# A nanobody against an HP0495 family protein

An acidic protein surface with exposed nonpolar groups poses a double problem: a partner must cover the greasy parts while compensating the carboxylates and backbone groups that it takes away from water. The site considered here, on an HP0495 family protein from Desulfogranum, spreads such chemistry across helix, loop and strand. The binder is a nanobody of 115 residues. All structures and binding outcomes below are computed predictions, not measurements.

Target sequence: MKKKTLNIPVEGCKPEISYPCLWQYKIIGTDRDSIIDAVMDLLPTTDHLLANSHTSSGGRYVSMNLELVVQSEEQRLSLYDQLVKNPVIKIVL

Starting nanobody: QVQLQESGGGLVQAGGSLRLSCAASGSDISRYAMTWYRQAPGKQREWVATMLVRGITYYASSVEGRFTLSRDNAKNTVYLQMNSLKPEDTAVYYCNLRTPDGKYWGQGTQVTVSS

This is the structural model for those sequences.
Amino acid sequence: MKKKTLNIPVEGCKPEISYPCLWQYKIIGTDRDSIIDAVMDLLPTTDHLLANSHTSSGGRYVSMNLELVVQSEEQRLSLYDQLVKNPVIKIVL
Amino acid sequence: QVQLQESGGGLVQAGGSLRLSCAASGSDISRYAMTWYRQAPGKQREWVATMLVRGITYYASSVEGRFTLSRDNAKNTVYLQMNSLKPEDTAVYYCNLRTPDGKYWGQGTQVTVSS
């Protein structure tokens, strides 16, 4: 029976990511110490590295890199969403 | 029930040192992030330092290079070594345990740095 035989990729437009994998977010806000405190709230049991990367001209913005091993796409996307929603964080890349 | 008790505060001259302790019961502190905050009269509570589960530490810019976190798992206690103290370090210092179920606070210990 030649019915539907193809495995049509639901996501077909992007590469697969193998988990667990090392992931990095760039986090931009106005206060380094507030960003660090907020990240600690989100990751109370998870090892991570959080380091300064750049400060804008005049010191209005700071950029920090958050690096951790993510266990699944669900975790990766959930963490992104939580970071974006946090009021001390202006931009997440 | 998780309980945290700070100790080691006191009066010290500028340039001096103190070591604060945060002893915990009801939870194993090695499993969670431990954080110090401080609050001076009339000011908002300020983040000071955090130790992550595996011992990575972060410090507020105002204390970096002067304060050091350490942990003794056998005593279920975190320490804040405060060196080169300044009058602006005068505050009540609180420890805080962050868990998935909630945040737990101690009662605080007073640090007063005279000029």

Numbering runs sequentially along each chain and follows no antibody scheme. Each step makes one replacement in the reference, the best design so far, which is initially the starting nanobody.

## 1. Position 56 in CDR2

The replacement I to S at position 56 is predicted to be deleterious. The isoleucine only grazes target H48 and L49, yet with serine no reliable complex emerges. Such slight contact does not readily explain the loss.

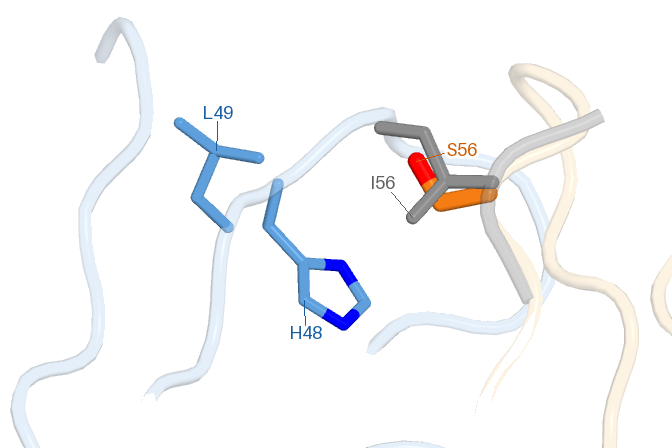
I to S at position 56, overlaid on the reference pose near target H48 and L49, with the old side chain gray, the new one orange and target residues blue. Throughout, dashed lines are the polar contacts of just the one model drawn; some don't hold up in repeat predictions, and the text doesn't count them.

## 2. Position 32 in CDR1

Changing Y to F at position 32 is predicted to be neutral. Both rings rest against target T45, so the hydroxyl appears dispensable. The reference keeps its tyrosine.

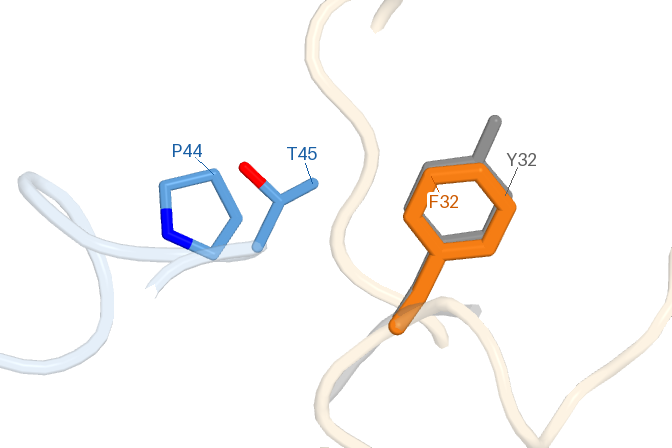
Y to F at position 32, with target P44 and T45.

## 3. Position 56 in CDR2

With I to T at position 56, the design comes out behind in the prediction. Threonine preserves the branching of isoleucine, but its variant has no dependable placement on the target. A short polar side chain may offer too little beside target H48 and L49.

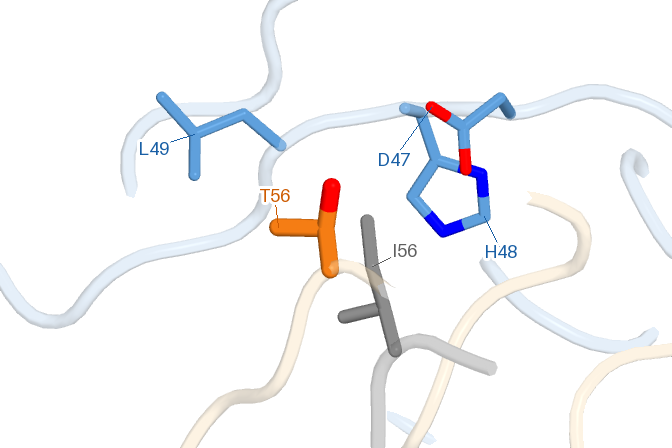
I to T at position 56, with target D47, H48 and L49.

## 4. Position 103 in CDR3

K to R at position 103 is predicted to be tolerated, with no real gain. Arginine reproduces the lysine's salt bridge to target D41, suggesting that either cation serves. Lysine stays.

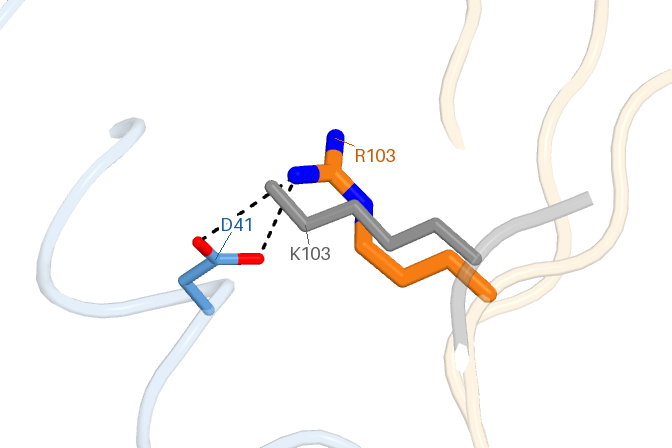
K to R at position 103, with target D41.

## 5. Position 58 in CDR2

The replacement Y to N at position 58 is predicted to be damaging. The tyrosine lies against target I36, M40 and L50 and hydrogen bonds to the backbone of H48 and L50. Asparagine, whose complex is uncertain, keeps polarity but probably lacks the reach and nonpolar surface for this double role.

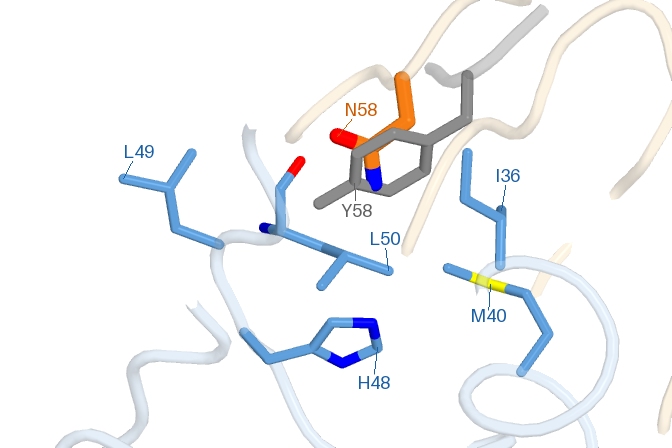
Y to N at position 58, with target I36, M40, H48, L49 and L50.

## 6. Position 58 in CDR2

Y to L at position 58 comes out behind in the prediction. Leucine could suit the nonpolar target residues I36, M40 and L50, but its side chain cannot hydrogen bond, and no convincing pose results. Hydrophobicity alone seems insufficient.

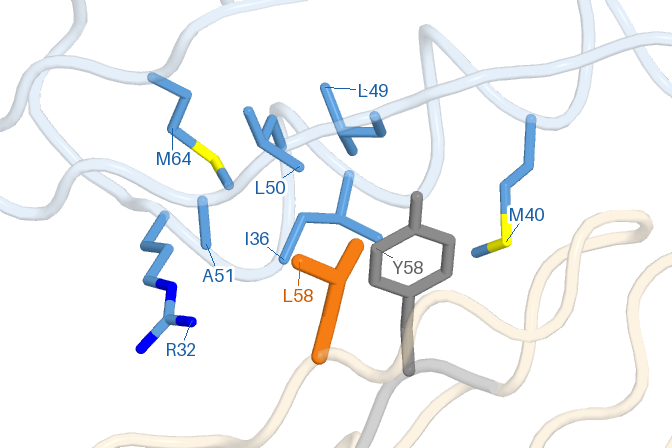
Y to L at position 58, with target residues including I36, M40 and L50.

## 7. Position 103 in CDR3

Exchanging K for Y at position 103 is predicted to be deleterious. An uncharged phenol cannot supply the salt bridge to target D41, and the variant is not reliably placed. Since arginine is tolerated, the missing charge is a likely cause.

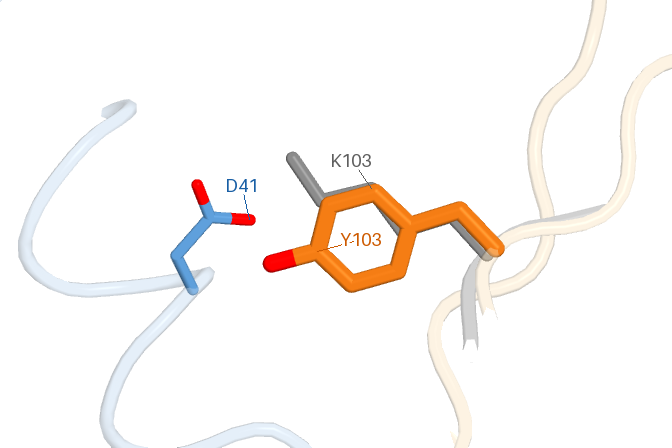
Y in place of K at position 103, overlaid on the reference pose beside target D41.

## 8. Position 53 in CDR2

The replacement V to I at position 53 is predicted to be neutral. Valine touches target T45, whereas the longer isoleucine touches D47, apparently an even trade. Valine is retained.

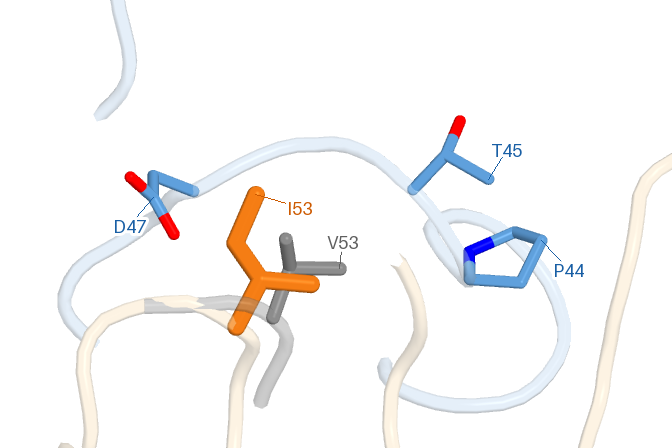
V to I at position 53, with target P44, T45 and D47.

## 9. Position 54 in CDR2

R to P at position 54 is predicted to be damaging. The arginine lies against target D47 and forms a salt bridge with it, while the proline variant has no trustworthy pose. Proline removes the charge, but it also restricts the backbone and lacks an amide hydrogen, so this step alone cannot identify the cause.

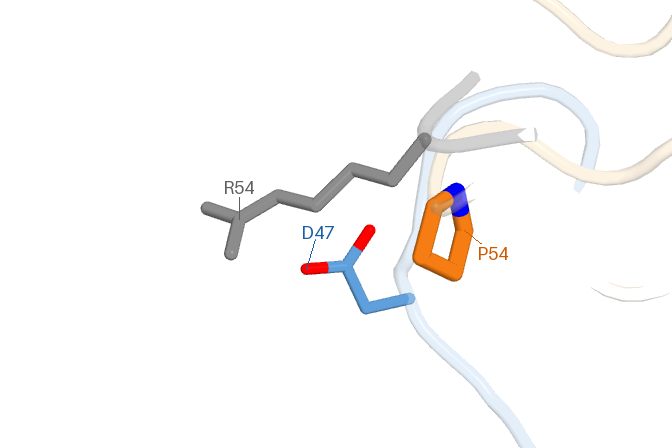
R to P at position 54, with target D47.

## 10. Position 98 in CDR3

With R to Y at position 98, the design comes out behind in the prediction. The arginine pairs with target D37 and D41 and packs against M40 and D41. Tyrosine gives no well-defined complex, plausibly because it puts an uncharged ring beside two carboxylates.

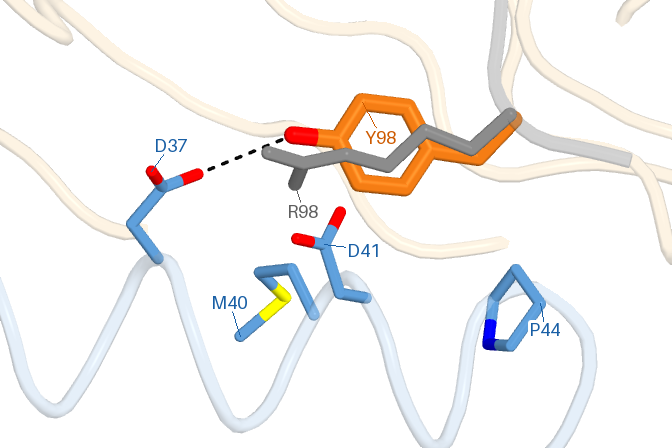
R to Y at position 98, with target D37, M40, D41 and P44.

## 11. Position 59 in CDR2

Changing Y to F at position 59 is predicted to be neutral. This residue hydrogen bonds to target R32 through its own backbone, which phenylalanine does equally well. The reference is unchanged.

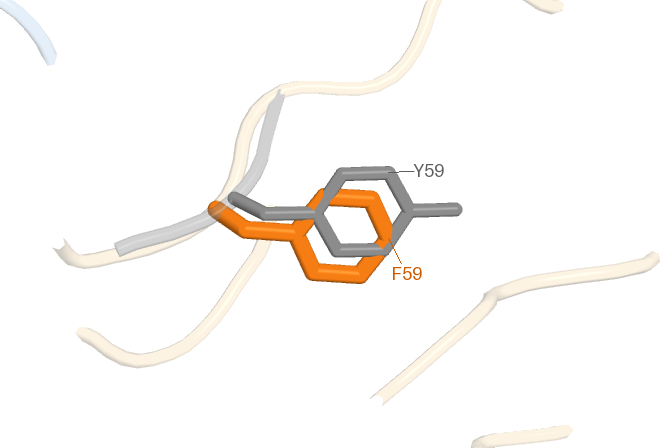
Y to F at position 59, with no target residue near enough to be drawn.

## 12. Position 32 in CDR1

The replacement Y to A at position 32 is predicted to be deleterious. The ring that covers target T45 shrinks to a methyl group, and the pose becomes uncertain. Taken with the tolerance of phenylalanine, this suggests that the ring's bulk matters.

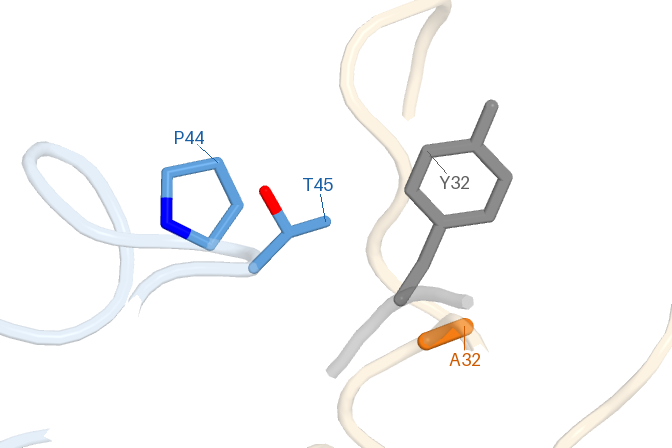
Y to A at position 32, with target P44 and T45.

## 13. Position 56 in CDR2

I to R at position 56 is predicted to be beneficial. Where isoleucine makes glancing contact, arginine hydrogen bonds to the backbone of target H48 and packs against L49. Binder V53 also gains contact with target D47. Length combined with a hydrogen bond donor probably distinguishes arginine from serine and threonine. This variant becomes the reference.

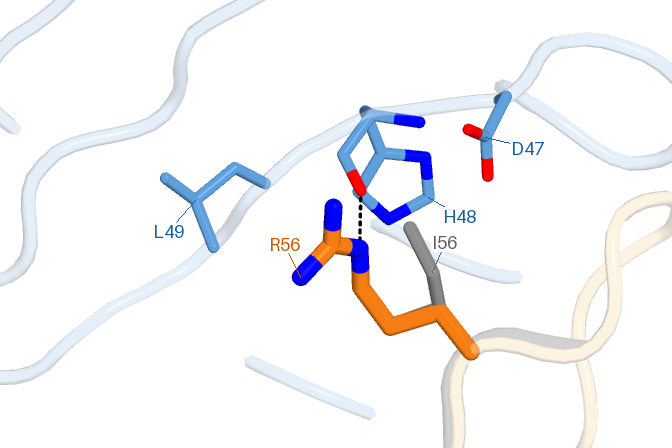
I to R at position 56, with target D47, H48 and L49.

## 14. Position 58 in CDR2

Y to T at position 58 comes out far behind the new reference in the prediction, and its placement is unreliable. Threonine has a hydroxyl, but is presumably too short to deliver it to the backbone of target H48 and L50 or to cover I36 and M40.

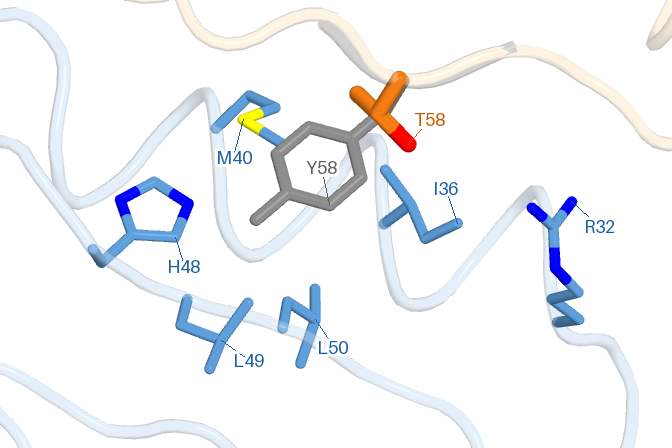
Y to T at position 58, overlaid on the reference pose near target I36, M40, H48 and L50.

## 15. Position 98 in CDR3

The replacement R to L at position 98 is predicted to be strongly damaging. Leucine might mimic the arginine's contact with target M40, but cannot form its salt bridges to D37 and D41, and no credible complex appears. As with tyrosine, lost charge is the likely reason.

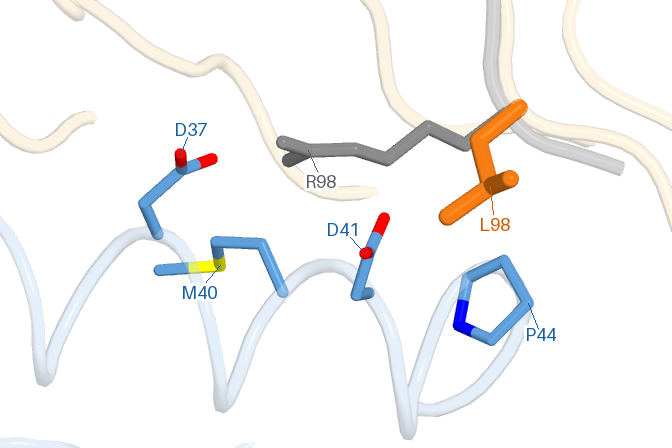
R to L at position 98, overlaid on the reference pose near target D37, M40, D41 and P44.

## 16. Position 58 in CDR2

Exchanging Y for F at position 58 is predicted to be strongly deleterious. Only the hydroxyl is removed, yet the pose is no longer dependable. Its hydrogen bonding to the target backbone at H48 and L50 therefore appears critical, whereas the same replacement is tolerated at binder positions 32 and 59.

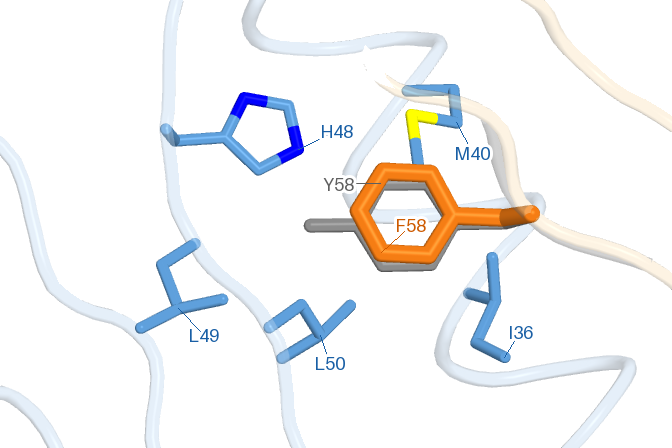
Y to F at position 58, overlaid on the reference pose near target I36, M40, H48, L49 and L50.

## 17. Position 98 in CDR3

R to K at position 98 is predicted to be highly advantageous. Lysine keeps the salt bridge to target D41 and packs against both M40 and D41, but gives up the bridge to D37. The contacts do not explain so large a gain, although a slimmer cation may fit more easily. K98 joins R56 in the reference.

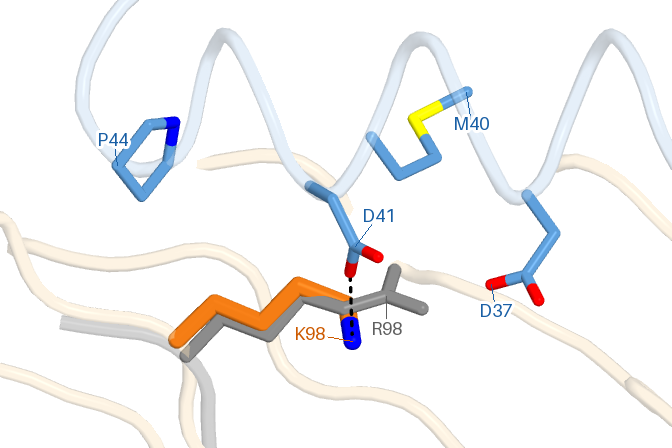
R to K at position 98, with target D37, M40, D41 and P44.

## 18. Position 52 in CDR2

With L to I at position 52, the design comes out ahead in the prediction. Both isomers lie against target M40 and H48, but binder V53 now also reaches target T46, and binder P100 reaches target P44. Branching closer to the backbone may subtly reseat the loops. I52 is carried forward.

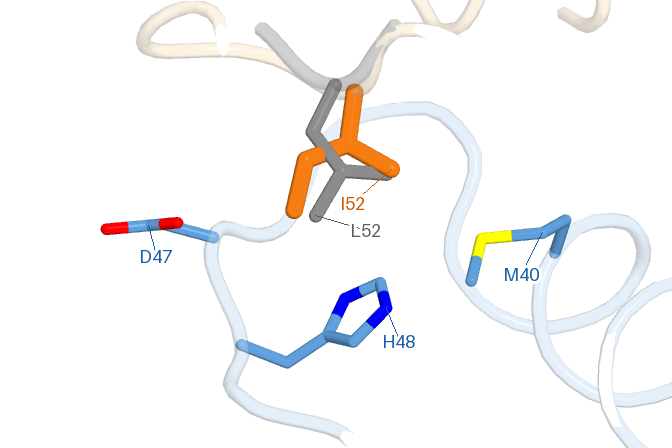
L to I at position 52, with target M40, D47 and H48.

## 19. Position 54 in CDR2

The replacement R to G at position 54 is predicted to be neutral. In this reference, arginine touches target D47 without a salt bridge. Glycine scarcely reaches D47, and binder V53 loses its contacts with target T46 and D47, at no evident cost. This suggests that proline's penalty arises from backbone restriction, though it comes from an earlier reference. Arginine stays.

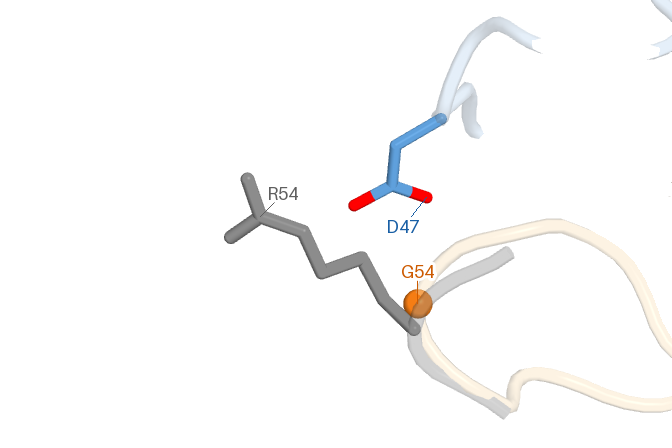
R to G at position 54, with target D47.

## The resulting design

The best design carries I52, R56 and K98. It comes out far ahead of the starting nanobody in the prediction, with a confidently modelled interface.

Final nanobody: QVQLQESGGGLVQAGGSLRLSCAASGSDISRYAMTWYRQAPGKQREWVATMIVRGRTYYASSVEGRFTLSRDNAKNTVYLQMNSLKPEDTAVYYCNLKTPDGKYWGQGTQVTVSS

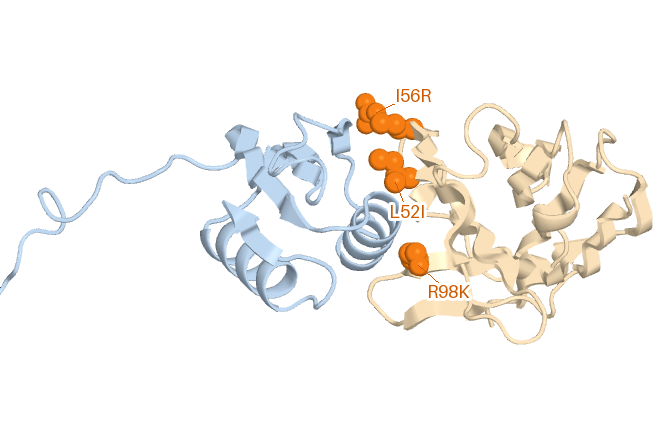
The whole final complex, with the target pale blue, the binder pale orange and the side chains that differ from the start as orange spheres.

## What this target asks of a binder

The predictions favor tyrosine at binder position 58, where a ring covers target I36, M40 and L50 and a hydroxyl reaches the strand backbone. Nearby, they favor the long donor arginine at 56 and isoleucine over leucine at 52. Facing target D41, they favor cations: lysine distinctly at 98, and lysine or arginine at 103. Target T45 is served by either aromatic residue tried at binder position 32.

Binder Y37, W47, S61 and E64 add framework contacts along the target helix, and the backbone of binder A33 bonds to target P44, but these positions are untested. Binder positions 53, 54 and 59 allow some latitude.

The predictions disfavor short polar residues at 56, alanine at 32, proline at 54, the uncharged residues tried at 98 and 103, and every alternative tried at 58, even phenylalanine.